The target is a hydrolase protein, possibly a single domain of it: MMVNNKNQGTNGGEAYKQKCNAYWESVRFQVELAYLTEGSYSAAARELNRKRVPTMHGANWHPQTVSDAISHYAELDKFNGDY

The starting binder is a nanobody, numbered sequentially along its chain: QVQLVESGGGLVQPGGSLRLSCAASGFSFGTYSGLAMGWFRQAPGQGLEAVAAIIGRRDYTYYADSVKGRFTISRDNSKNTLYLQMNSLRAEDTAVYYCAAQIFHRGSPFFGKRYWGQGTLVTVSS

The predicted pose of the binder on its target:
Amino acid sequence: MMVNNKNQGTNGGEAYKQKCNAYWESVRFQVELAYLTEGSYSAAARELNRKRVPTMHGANWHPQTVSDAISHYAELDKFNGDY
Amino acid sequence: QVQLVESGGGLVQPGGSLRLSCAASGFSFGTYSGLAMGWFRQAPGQGLEAVAAIIGRRDYTYYADSVKGRFTISRDNSKNTLYLQMNSLRAEDTAVYYCAAQIFHRGSPFFGKRYWGQGTLVTVSS
Repeated sequence: MMVNNKNQGTNGGEAYKQKCNAYWESVRFQVELAYLTEGSYSAAARELNRKRVPTMHGANWHPQTVSDAISHYAELDKFNGDY
Repeated sequence: QVQLVESGGGLVQPGGSLRLSCAASGFSFGTYSGLAMGWFRQAPGQGLEAVAAIIGRRDYTYYADSVKGRFTISRDNSKNTLYLQMNSLRAEDTAVYYCAAQIFHRGSPFFGKRYWGQGTLVTVSS
């Protein structure tokens, strides 16, 4: 059946936000793993590039990109408040 | 102060099994999804190799290709302990095994640091 699946026009911001969140969730494991295994943002970025973990726009990982991702994940986690 | 203490290493014949434990203090495993823990090893003359890791509340796991199907990482949040079950051991698994943790705590003095245990020796020899 043809459905009222026209969310993109009225929910464009939400659709884009869901896509961004889905991307960041899809790489969270690899980012956290690389930072654990390599020990620095620089080394983690090189490892993510070596593994060809995708960036959202096709650019390479950089130390700042890893730092931003880690801060983003930490922000999500702090909402439980004990730390 | 974060502390990690490994145990369970020893001498074992090829084909044997060992279970490593890593008891943690100074933080609790079960309170947030920003905890990454893993086992690393260093054989004589080799660099440090990540063997297995367990990431976040969902316990997503990683295994190095050399150990897939033989090693199992797990953790018990009630005991604040990380485990590595090592089966079908081979001579090339001989190494000092280290537990490591990385804590993603905004505003914490622990944030972003990688903490290490002192290591436990595993020797696989006939």

All structures and effects on binding here are computed predictions, plausible but not measured.

## Mutant 1: R114→W

Would R114→W in the binder's CDR3 improve on the starting design, our reference? No, it is a predicted setback. R114 hydrogen-bonds to the backbone of target L36 and T37 and rests against L36. With tryptophan, the binder cannot be placed reliably, probably because a rigid ring cannot reproduce arginine's reach and hydrogen bonds. R114 stays.

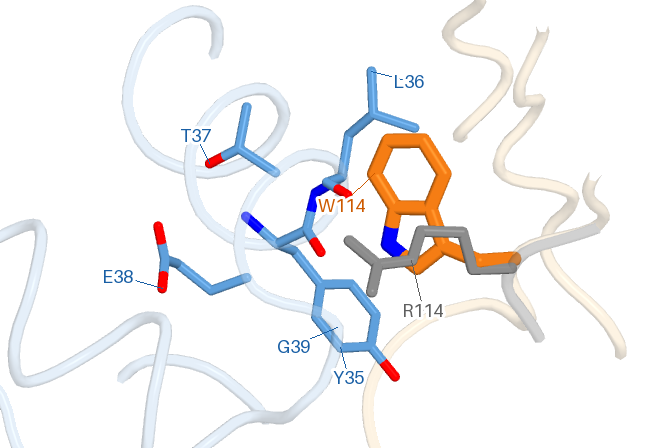
R114→W overlaid on the reference pose near target L36 and T37, with the old side chain gray, the new one orange and target residues blue. Each close-up shows one of several predicted models, with close polar atoms joined by dashes; some don't hold up in repeat predictions, and the text doesn't count them.

## Mutant 2: G112→I

Is it true that G112→I in CDR3 would impair recognition? No, predicted recognition holds steady. Glycine's backbone hydrogen bond to target Y35 gives way to isoleucine packing against Y35 and I70, and binder F104 gains contact with target A74. However, binder Q102 and R114 lose their bonds to the target backbone at L36 and T37, respectively. The gains and losses seem to cancel, and the reference keeps glycine.

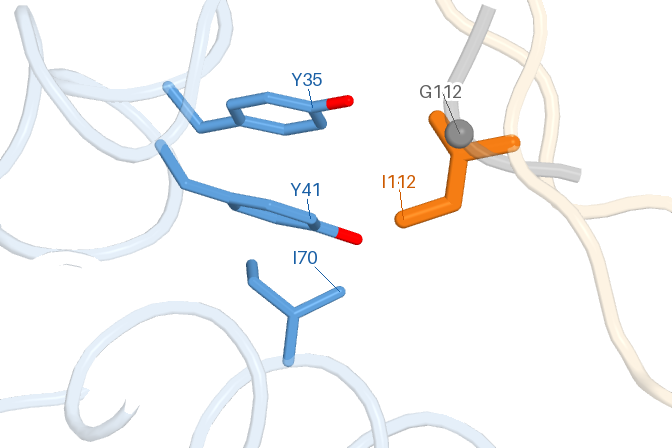
G112→I with target Y35, Y41 and I70.

## Mutant 3: A53→N

Should A53→N in CDR2 be considered a downgrade? Yes, the prediction is worse. A53 only grazes target L33 and L36, yet asparagine leaves the modelled complex without a dependable arrangement. A larger, polar side chain may fit poorly beside these leucines, whose side chains offer it no hydrogen bonds. The swap is dropped.

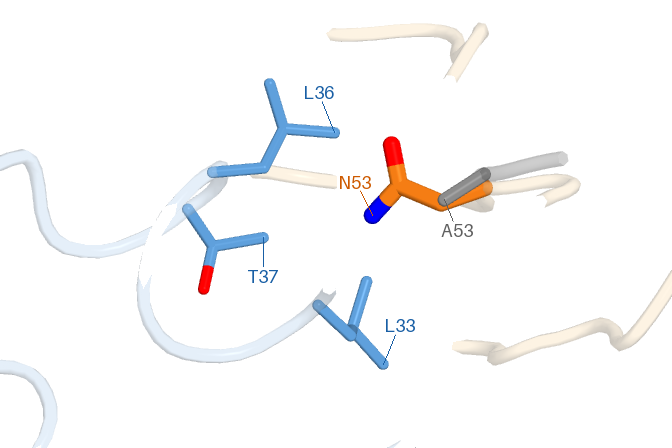
A53→N with target L33, L36 and T37.

## Mutant 4: F111→L

What happens to binding with F111→L in CDR3? It is predicted to be roughly unchanged. The phenylalanine brushes target I70 and A74, while leucine makes no lasting contact. Such a light touch apparently contributes little in this design. The reference keeps F111.

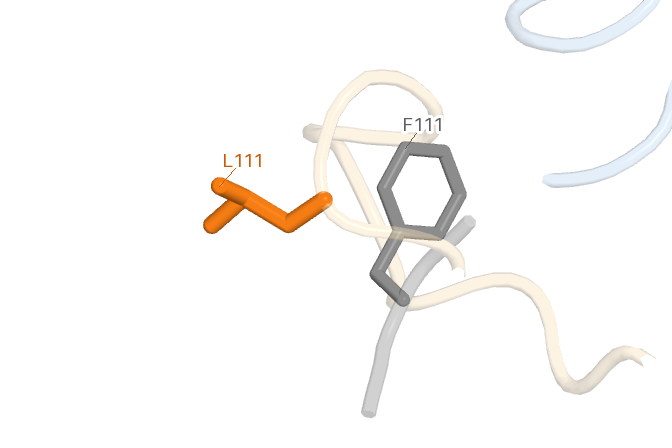
F111→L with the old binder overlaid on the new pose and no target residue near enough to draw.

## Mutant 5: T31→G

In what direction, if any, would T31→G in CDR1 move binding? Predicted binding stays put. T31 lies against target Y83, and removing the side chain removes that contact, which suggests it is dispensable. The swap is not carried forward.

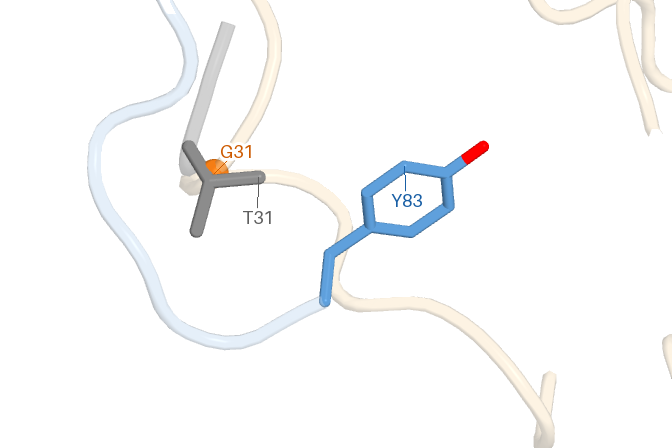
T31→G beside target Y83.

## Mutant 6: S28→V

Does the binder attach better after S28→V in CDR1? No, it is expected to attach about as before. Neither serine nor valine holds a contact with the target, so the added hydrophobic surface presumably finds nothing to cover. S28 remains.

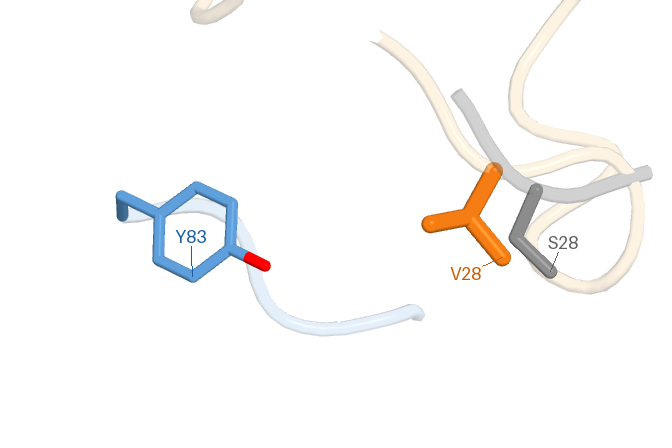
S28→V with target Y83.

## Mutant 7: T31→I

Would replacing the reference with the T31→I mutant be an improvement? No, the computed change is lateral. Although larger and more hydrophobic, isoleucine loses threonine's contact with target Y83. Elsewhere, binder R106 settles against target A74. As with glycine, this CDR1 position seems to matter little, and the reference stands.

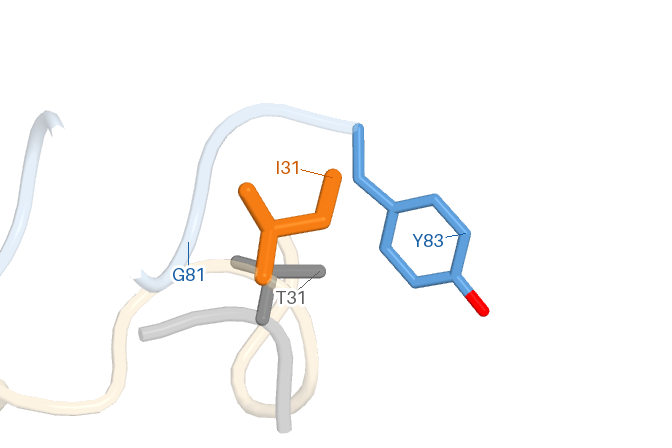
T31→I with target G81 and Y83.

## Mutant 8: Y62→V

Is it true that Y62→V in CDR2 would impair recognition? Yes, recognition is predicted to suffer. The tyrosine ring covers target F29 and L33, whereas the valine mutant yields no trustworthy pose. Valine is hydrophobic too, but is probably too short to span this patch. Y62 is retained.

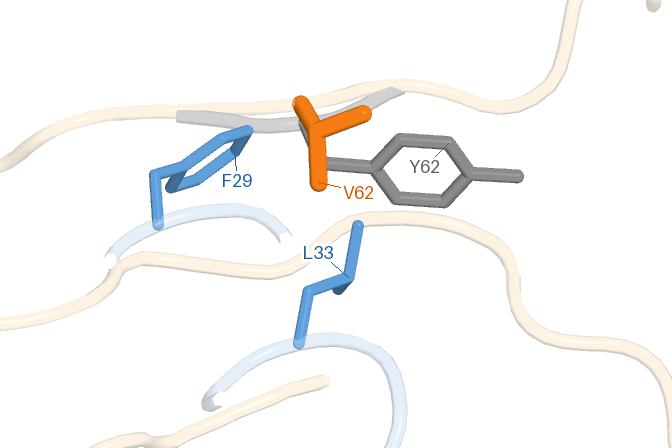
Y62→V overlaid on the reference pose, with target F29 and L33.

## Mutant 9: H105→S

Does H105→S in CDR3 count as a downgrade? No, it is essentially a sideways move in the prediction. Serine preserves histidine's contact with target Y83 and adds a hydrogen bond to its backbone. Binder R106 also gains contact with target A74, while binder Q102 loses its packing against target L36. These changes may offset one another, and H105 stays.

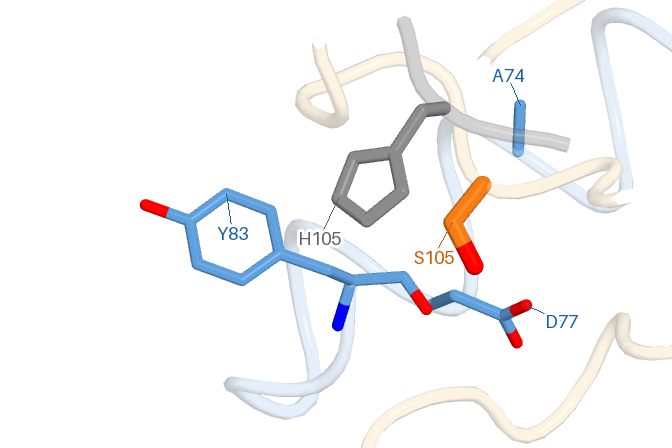
H105→S with target A74, D77 and Y83.

## Mutant 10: R58→H

What happens if we go with R58→H in CDR2? Very little changes in modelled binding. Neither arginine nor the shorter, mostly neutral histidine engages the target consistently, so a positive charge here appears unnecessary. The reference is unchanged.

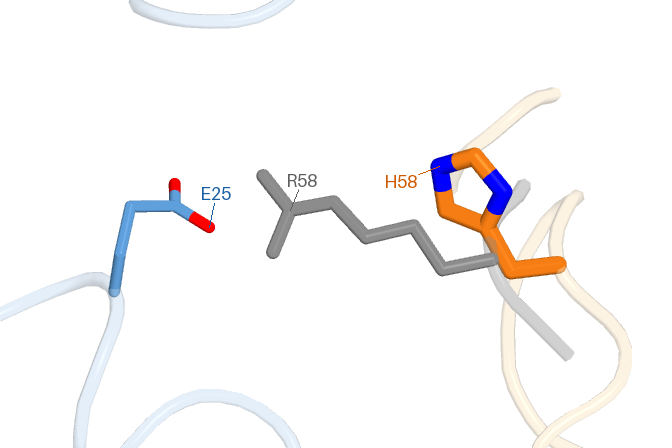
R58→H with target E25.

## Mutant 11: R58→L

Which way, if any, would R58→L move binding? Neither way, by the prediction. Leucine, like arginine, finds no stable partner on the target. Charged, polar and hydrophobic residues fare alike, suggesting that this position lies outside the working interface. R58 is kept.

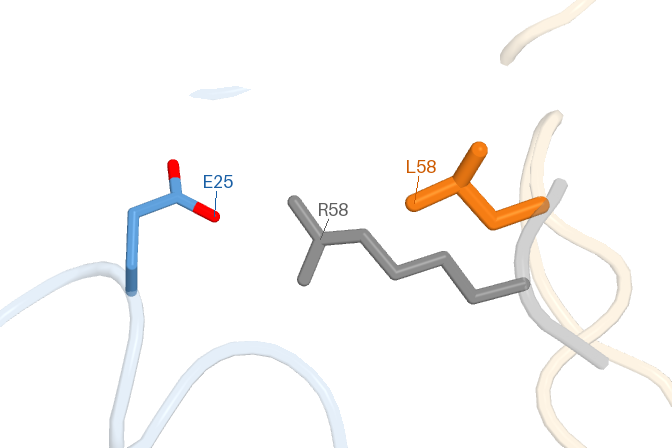
R58→L with target E25.

## Mutant 12: R106→I

Does the binder attach better after R106→I in CDR3? Yes, it is predicted to attach better. Arginine only skims target A74, while isoleucine nestles against A74, E75 and K78. Its compact hydrophobic side chain plausibly suits the alanine and the carbon stems of the charged residues on this helix. Binder Q102 also gains a hydrogen bond to the backbone of target Y35, while binder G34 loses its backbone bond to target D77. This mutant becomes the reference.

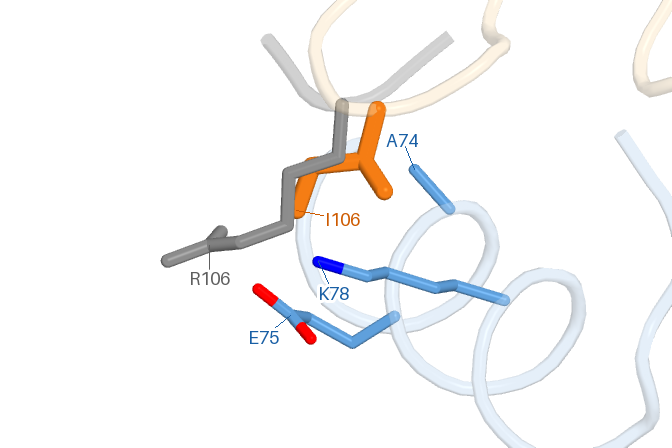
R106→I with target A74, E75 and K78.

## Mutant 13: Y60→S

Would adding Y60→S in CDR2 improve on the new reference? Yes, it is a predicted improvement. Both tyrosine and serine sit against target F29, so the contacts do not explain the gain. A small side chain may simply be easier to accommodate beside that ring. The reference now carries R106→I and Y60→S.

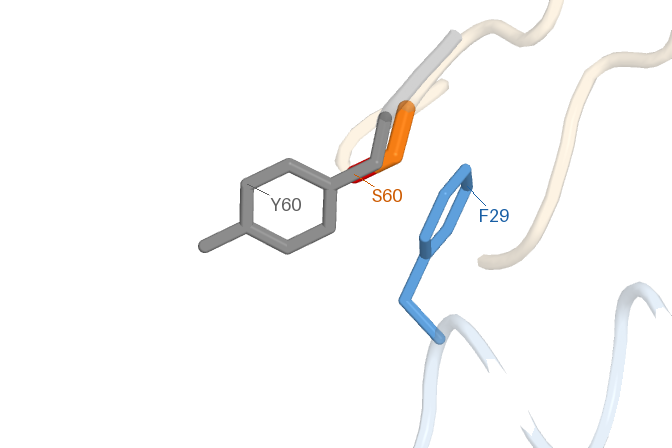
Y60→S beside target F29.

## Mutant 14: T31→I

Is it true that T31→I would impair recognition in this updated reference? No, computed recognition stays level. Binder T31 now makes only glancing contact with target Y83, and isoleucine is similarly marginal against D82 and Y83. This echoes the earlier swaps at this position, and T31 remains.

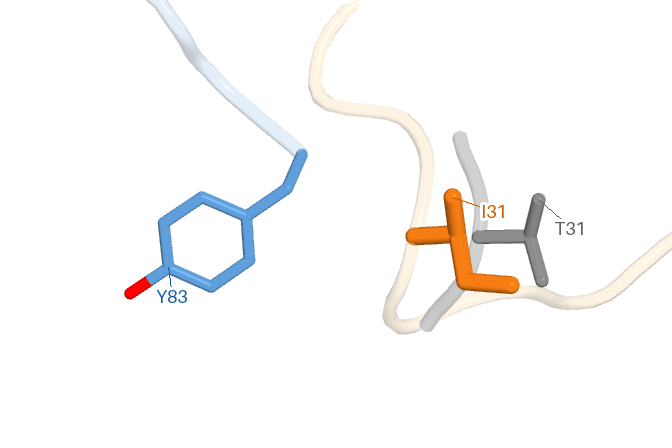
T31→I beside target Y83.

## Mutant 15: H105→F

Should H105→F be considered a downgrade? No, it is predicted to be about equal. Phenylalanine leans on target Y83 just as histidine does. Since serine also kept this contact, the position seems to have no particular need for a ring. The swap is not adopted.

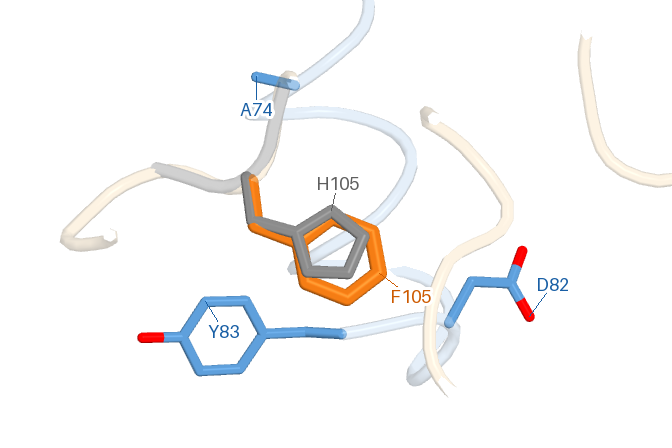
H105→F with target A74, D82 and Y83.

## Mutant 16: F104→L

What happens to binding with F104→L in CDR3? It is predicted to improve. Leucine meets the same target residues as phenylalanine, namely E32, Y35 and I70, so the contacts alone do not say why. A smaller, more flexible hydrophobic side chain may fit among them more comfortably. The swap joins the reference.

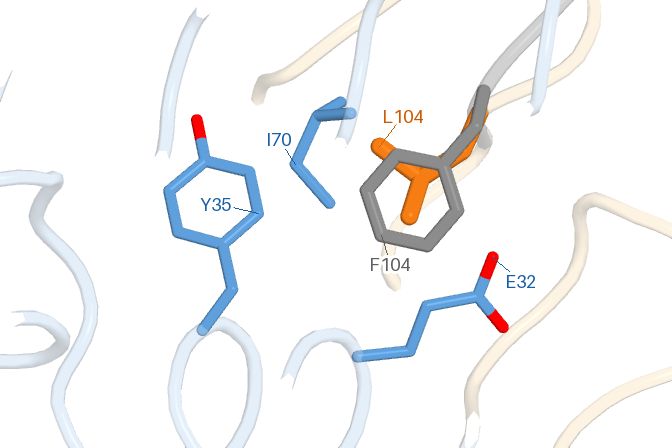
F104→L with target E32, Y35 and I70.

## What the predictions favor

The best design combines R106→I, Y60→S and F104→L. It is predicted to be far better than the start, with moderate confidence in the modelled interface.

Its sequence is: QVQLVESGGGLVQPGGSLRLSCAASGFSFGTYSGLAMGWFRQAPGQGLEAVAAIIGRRDSTYYADSVKGRFTISRDNSKNTLYLQMNSLRAEDTAVYYCAAQILHIGSPFFGKRYWGQGTLVTVSS

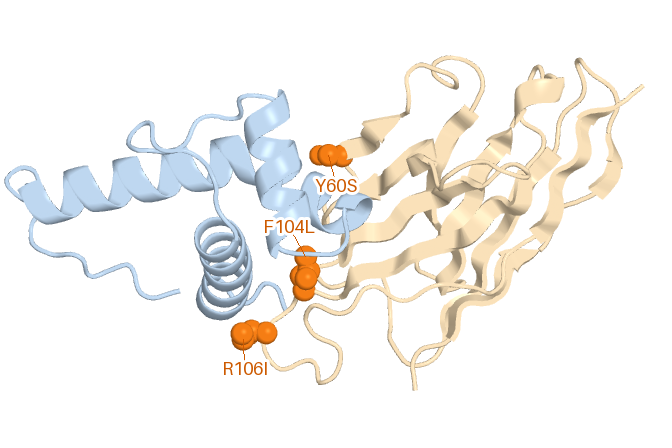
The final complex, with the target pale blue, the binder pale orange and the side chains changed by Y60→S, F104→L and R106→I as orange spheres.

The predictions favor a binder that hydrogen-bonds to the target backbone from Y35 to T37 and covers the hydrophobic surface nearby. Binder Q102 and R114 supply those bonds through long polar side chains, and the backbone of G112 bonds to target Y35. Binder A36, F40 and A50 pack around target L36 and T37, while binder I55 covers target F29 and E32, and the ring of binder Y62 covers target L33.

Medium-sized aliphatic residues are favored in CDR3: leucine at 104 against target E32, Y35 and I70, and isoleucine at 106 against target A74, E75 and K78. In CDR2, serine is preferred to tyrosine at 60, beside target F29. The final model also has binder F111 against target I70 and A74, and a salt bridge from binder R57 to target D82, although no mutant tests their worth in that design.

The swaps tried at binder positions 28, 31, 58, 105, 111 and 112 make little predicted difference. The changes to avoid are tryptophan in place of the hydrogen-bonding R114, valine in place of the Y62 ring, and a larger, polar asparagine in place of the small A53.